Nanobody design against a DUF5678 domain-containing protein

This site on a DUF5678 domain-containing protein from Candidatus Dojkabacteria mixes glutamate-rich helices and loops with aliphatic and aromatic side chains. A binder has to cover the greasy parts without stripping water from carboxylates it cannot pair. All structures and binding outcomes here were computed, not measured.

Target: MYHAIILENSLTDPDSFLEEYVPFAIKHLTDSGWIVQGVEVKDSEIDAFTAALQEQMQQGPWYNHMYNESGELTIVFKDRIYRVETPDDIMPVWEYAKELNIPEEQLQFEPASFEEEEEFFTNGSAD

Starting nanobody: EVQLVESGGGLVQPGGSLRLSCAASGRNVSRLSFGWFRQAPGQEREFVALITRSGVFSDYSDSAKGRFTISRDNAKNTVYLQMNSLKPEDTGVYFCAAAHPLFYEWEYWGQGTQVTVSS

A model of the two together, with the target as the first chain:
Amino acid sequence: MYHAIILENSLTDPDSFLEEYVPFAIKHLTDSGWIVQGVEVKDSEIDAFTAALQEQMQQGPWYNHMYNESGELTIVFKDRIYRVETPDDIMPVWEYAKELNIPEEQLQFEPASFEEEEEFFTNGSAD
Amino acid sequence: EVQLVESGGGLVQPGGSLRLSCAASGRNVSRLSFGWFRQAPGQEREFVALITRSGVFSDYSDSAKGRFTISRDNAKNTVYLQMNSLKPEDTGVYFCAAAHPLFYEWEYWGQGTQVTVSS
Repeated sequence: MYHAIILENSLTDPDSFLEEYVPFAIKHLTDSGWIVQGVEVKDSEIDAFTAALQEQMQQGPWYNHMYNESGELTIVFKDRIYRVETPDDIMPVWEYAKELNIPEEQLQFEPASFEEEEEFFTNGSAD
Repeated sequence: EVQLVESGGGLVQPGGSLRLSCAASGRNVSRLSFGWFRQAPGQEREFVALITRSGVFSDYSDSAKGRFTISRDNAKNTVYLQMNSLKPEDTGVYFCAAAHPLFYEWEYWGQGTQVTVSS
């Protein structure tokens, strides 16, 4: 099972893309007003999901990410996909993100876990 | 609940050094990324430095590069900012912040510690 963390603002038509999925969580970010959804994706469907997600992304400094129970991280940019299994895999992602002018404070491309996502979605209120 | 408490601020002459500390407490604080931000009077809060959860990667604003070093000690749940070659422009309130990696915003903030660089 994969969990995909989708930034709605990165998609050209988020309502259309996400209508097939029931999110396990939604959070409105207080600083940006951006909307983040967490969705579950079966292992058998992850490759098709990743391709469809990338197709729906806008050009520009956007990324989305997904991970499984073992903590394998996939980072999806409009024109690139990176897999991060160890900290050594992060450097190419960082270099590409800087080429896209992603703000320095967002360059935190380390493997995530299902426990960390729960803390994120329950700890921050979107009020 | 995660709490962050900064210390180590003070008055220093130009060219001097300070070491700021951020003590983190709460559930799973070792799994967070940490950053330092600063705010001068009449200005917006600005990014200074971050260190990732693993400590393998750190990054700095242009104004901090080469002068400041961020580090963390997970055994003590403490994050440090070593500030060298301080300039009057570095004057401000320095805030520790923490975030879950990959989740787009800094969720936890300390109260700040004042740093004043003047002759």

Residues are numbered sequentially along each chain, not by an antibody scheme. All changes were in the binder, and the starting design was the first lead.

Round 1 made L50G in CDR2, and predicted binding was reduced. Leu50 had rested against the target's Glu105, whereas the glycine variant could not be placed reliably. Removing the side chain probably left a gap, and the change was dropped.

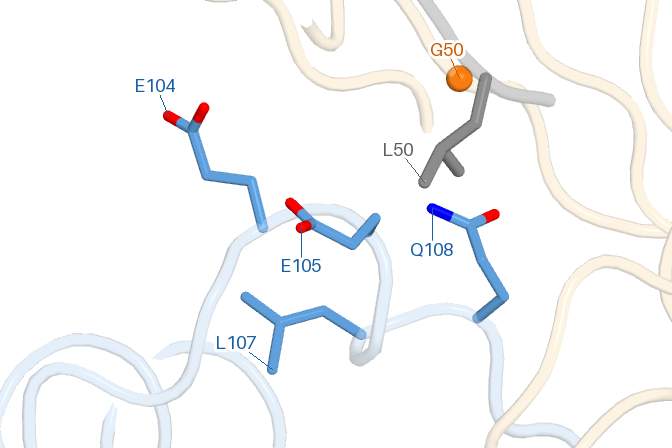
L50G near target Glu105, Leu107 and Gln108, with the old side chain gray, the new one orange and target residues blue. In every panel, a dashed line is a polar contact in that particular model; a bond that most other predictions lack is treated as absent in the text.

Round 2 combined R53N in CDR2 with H100V in CDR3, for a predicted gain. Arg53 had formed a salt bridge to target Glu116 and hydrogen bonds to Glu110 and Pro111. Asn53 simply leaned on Glu110, while binder Arg31 took over the salt bridge. Val100 kept the histidine's contacts with target Glu116, Glu119 and Phe120, minus the hydrogen bond to Glu119. Those polar bonds were apparently dispensable, though neither change can be credited alone. The pair became the current lead.

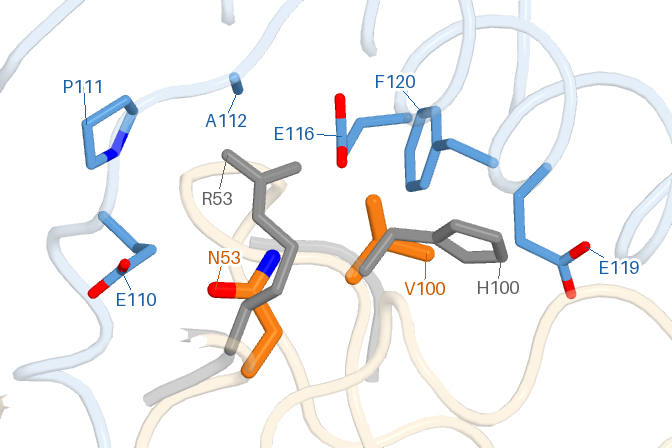
R53N and H100V with target Glu110, Glu116, Glu119 and Phe120.

In round 3, R27E in CDR1 lowered predicted affinity and was set aside. Arg27 had paired with target Glu118, and the variant had no dependable pose. Replacing attraction with repulsion beside an acidic helix is the likely cause.

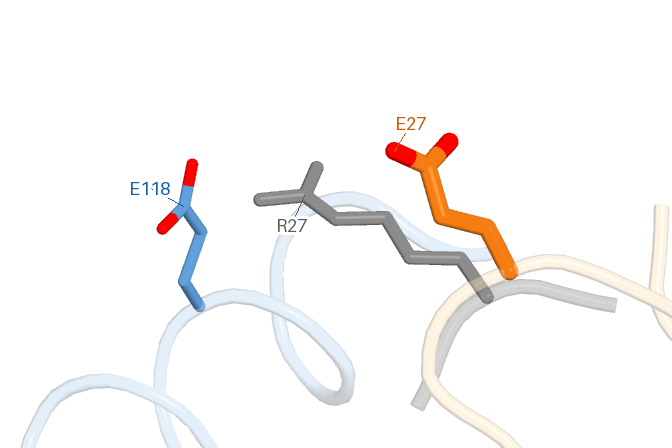
R27E beside target Glu118.

Round 4 tried F103I in CDR3, and the predicted loss was large. Phe103 had lain against target Ile5, His65, Glu116, Glu117 and Phe120. Isoleucine is also hydrophobic, but it is smaller and branched and presumably could not fill the space of a flat ring. Its binding mode was uncertain, and phenylalanine stayed.

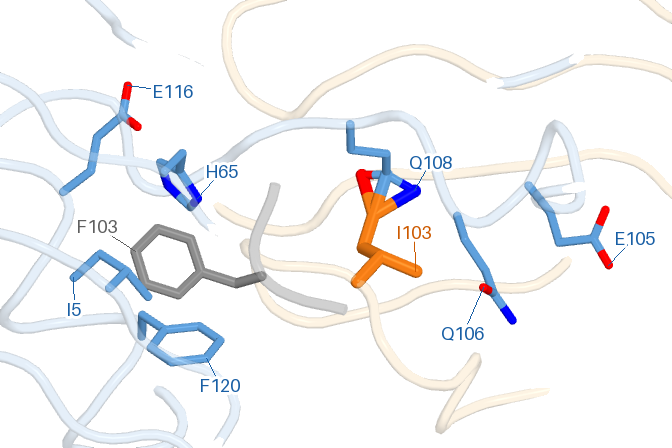
F103I among target Ile5, His65, Glu116 and Phe120.

P101S, the CDR3 change in round 5, scored far below the current lead in predicted binding. Pro101 had only grazed target Gln108, Glu110, Ala112 and Glu116, and the serine variant gave no trustworthy complex. Contacts explain little here. Proline, which was retained, may hold the loop in shape for its neighbors.

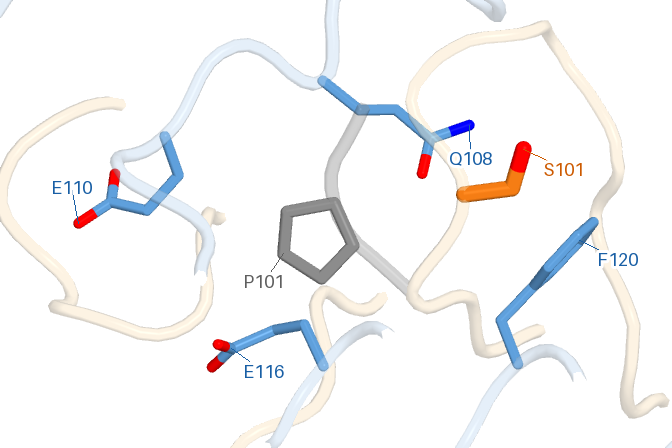
P101S, laid onto the earlier design's pose, near target Gln108, Glu110 and Glu116.

Round 6 paired N53A in CDR2 with W106Y in CDR3, and predicted binding improved. Where Asn53 had touched target Glu110, Ala53 hydrogen-bonded to it through the backbone. Trp106 had bonded to the backbone of target Glu105 and contacted Gln108, while Tyr106 lay against that glutamate. Binder Asp59 also no longer sat close to the like-charged target Glu104. Smaller residues may have let the surfaces settle together, and both were carried forward.

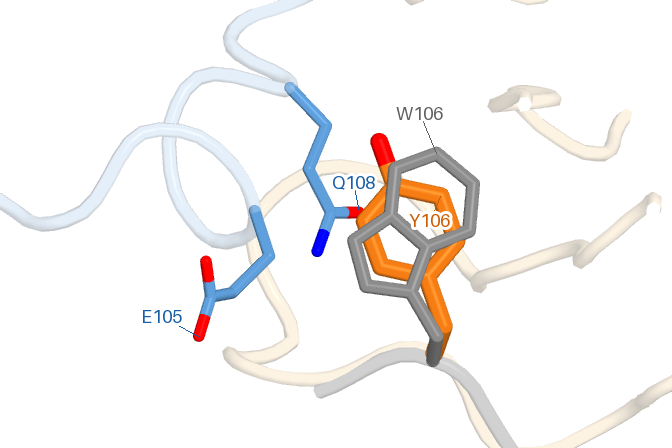
W106Y beside target Glu105 and Gln108.

Round 7 introduced A99M in CDR3, which was predicted to stabilize the complex. Ala99 had hardly reached target Gln108, but methionine pressed against it. Binder Ser33 and the Phe34 backbone gained hydrogen bonds to the same glutamine, and Leu50 gained contact with it. The long, flexible side chain seems to have filled spare room and steadied Gln108. This became the current lead.

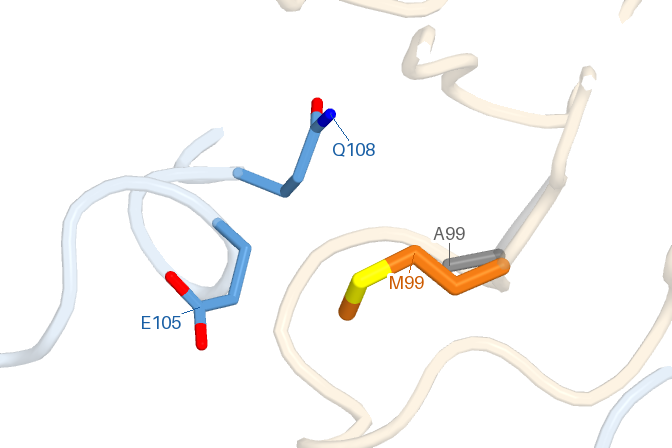
A99M beside target Glu105 and Gln108.

Round 8 made L32G in CDR1 and S54D in CDR2, and predicted affinity fell sharply. Leu32 had only brushed target Glu119, while Ser54 had hydrogen-bonded to Glu110 through backbone and side chain. No reliable pose emerged. Aspartate would face another carboxylate and glycine could loosen CDR1, so either might be responsible. Neither was kept.

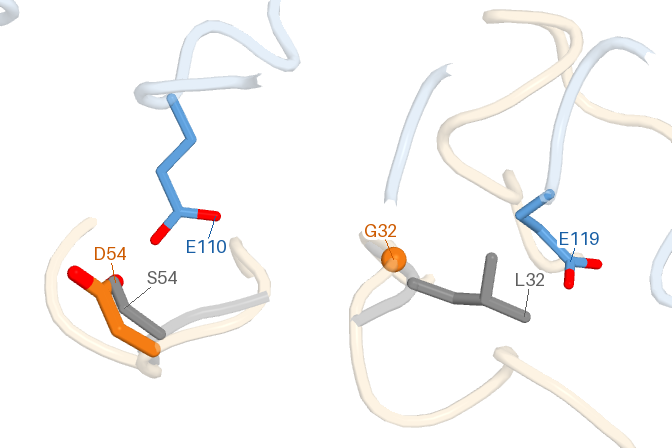
L32G and S54D, laid onto the earlier design's pose, with target Glu110 and Glu119.

In round 9, L102I and Y108H, both in CDR3, gave a predicted loss and were discarded. Ile102 preserved leucine's backbone bonds and its contacts with target His65, Leu73, Ile75 and Phe109, but missed Ala112. His108 still touched target Asn123, without tyrosine's hydrogen bonds to it and Glu119. Binder Phe34 also lost its bond to target Gln108. Poorer fit, weaker bonding or both could account for the result.

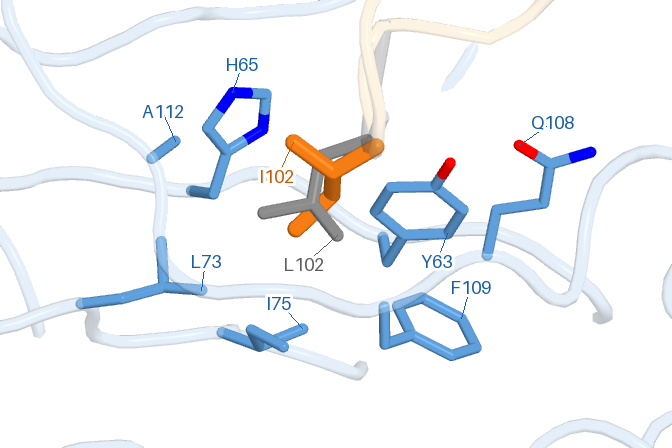
L102I among target His65, Leu73, Ile75, Phe109 and Ala112.

Round 10 combined F34L in CDR1 with T52Y in CDR2, and predicted binding was greatly reduced. The Phe34 backbone had bonded to target Gln108, and Thr52 had sat against Glu110. The variant's position was unresolved. Tyrosine may have crowded the target loop, or leucine may have weakened the nanobody's core. The current lead stood.

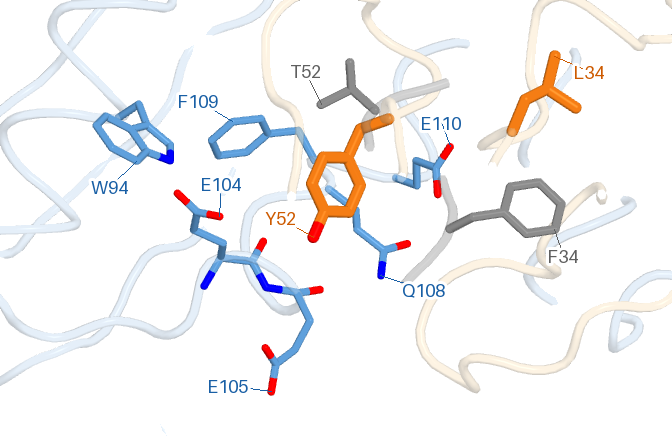
F34L and T52Y near target Gln108, Phe109 and Glu110.

Round 11 tested Y106M in CDR3, and predicted affinity was lower. In the current lead, Tyr106 lay against target Glu105 and hydrogen-bonded to its backbone and to Gln108. Methionine only skimmed these residues and target Asp31, and binder Phe34 lost its bond to Gln108. A ring bearing a hydrogen-bond donor seems better suited to this polar spot, and tyrosine remained.

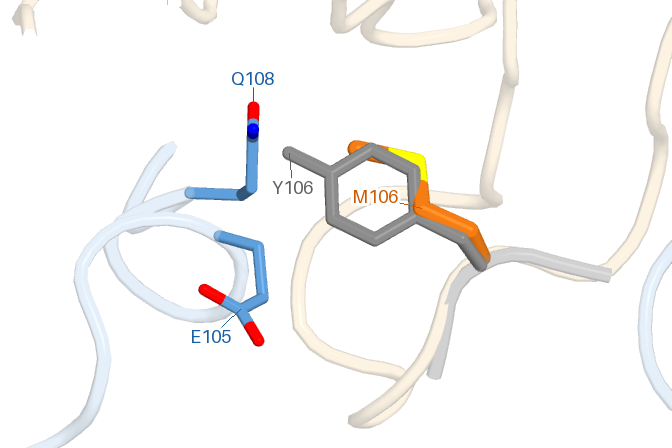
Y106M beside target Glu105 and Gln108.

V100F in CDR3, tried in round 12, was predicted to destabilize the complex. Phenylalanine met the same target residues as valine: Glu116, Glu119 and Phe120. Binder Arg27 gained a salt bridge to Glu119, but binder Phe34 and Leu50 lost hold of target Gln108, and binder Phe103 left target His65. The extra bulk probably shifted the interface, so valine was kept.

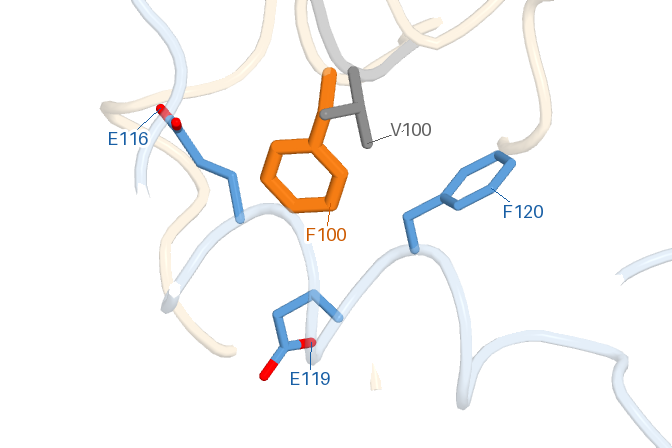
V100F against target Glu116, Glu119 and Phe120.

Round 13 made S54Y in CDR2 and Y104S in CDR3, with a large predicted loss. Tyr104 had nestled among target Leu7, Trp34, Val36 and Tyr63, bonding to the Tyr63 backbone. Serine would leave that hydrophobic patch uncovered, while tyrosine at 54 could disrupt the bonds to target Glu110. No credible pose was available to separate these explanations, and both changes were dropped.

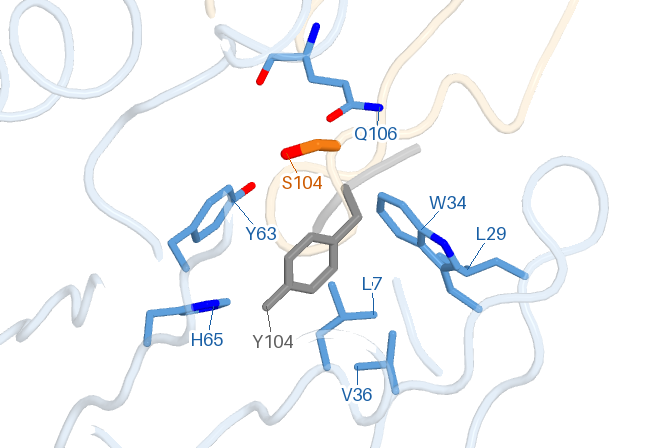
Y104S, laid onto the earlier design's pose, near target Leu7, Trp34, Val36 and Tyr63.

Round 14 joined S33G in CDR1 to F57P in CDR2, and predicted affinity was higher. Gly33 gave up serine's hydrogen bond to target Gln108. Pro57 kept phenylalanine's contacts with target Met91 and Trp94 but not Ile90. The binder's Ile51 backbone gained a bond to Gln108, while Ala53 lost its bond to Glu110. These trades do not clearly explain the gain, though a stiffer CDR2 may have helped. The pair became the current lead.

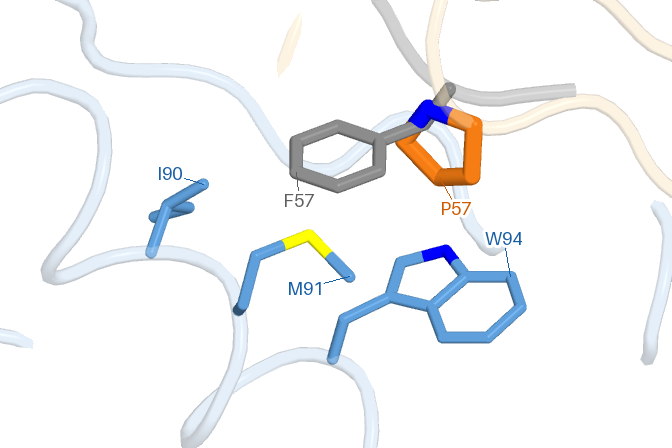
F57P against target Ile90, Met91 and Trp94.

In round 15, the CDR3 changes M99S and L102N scored far below the current lead in predicted binding. Ser99 replaced methionine's contact with target Gln108 by a hydrogen bond. Asn102 bonded to target His65 and the Glu110 backbone, but abandoned leucine's contacts with Tyr63, Leu73, Ile75, Phe109 and Ala112. The new polar bonds apparently could not repay the lost hydrophobic burial, and the pair was rejected.

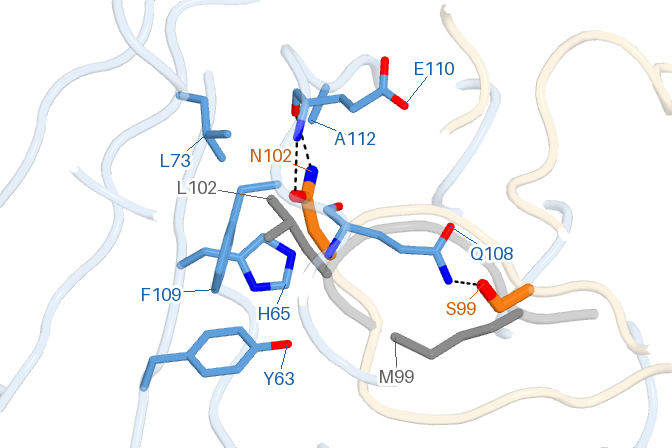
M99S and L102N with target His65, Leu73, Gln108 and Phe109.

The best design was the lead from round 14, which carried S33G, R53A, F57P, A99M, H100V and W106Y. Its predicted binding was far above that of the start, and its interface was modelled with confidence.

Final nanobody: EVQLVESGGGLVQPGGSLRLSCAASGRNVSRLGFGWFRQAPGQEREFVALITASGVPSDYSDSAKGRFTISRDNAKNTVYLQMNSLKPEDTGVYFCAAMVPLFYEYEYWGQGTQVTVSS

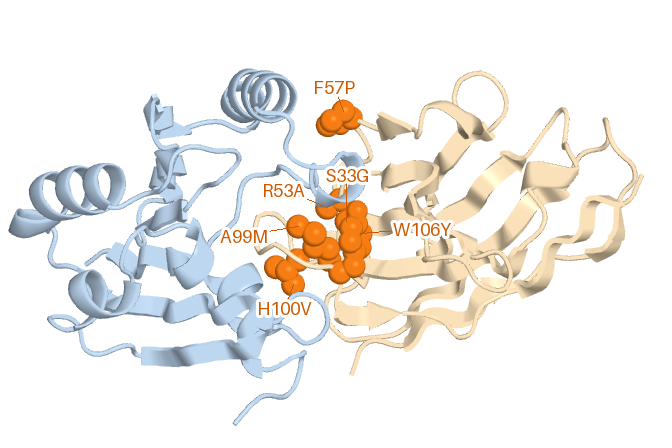
The final complex, with the target pale blue, the binder pale orange and side chains that differ from the start as orange spheres.

The predictions favor a hydrophobic CDR3 tip on this target: Pro101, Leu102 against target Leu73, Ile75 and Phe109, Phe103 between target Ile5 and Phe120, and Tyr104 on the patch around target Trp34 and Tyr63. Around target Glu105 and Gln108, they favor the binder's Leu50 and Met99 for filling space and Tyr106 for hydrogen bonding. They also favor a compact residue at binder position 100, small ones at 52 to 54 facing target Glu110, and Arg27 toward the acidic helix. Glycine at 33 and proline at 57 were favored together. The evidence for 33, 52 to 54, 57, 102 and 104 came only from paired changes, so it is less certain. The predictions argue against adding acids near the target's glutamates, adding bulk at 100, and trading buried hydrophobic side chains for small polar ones.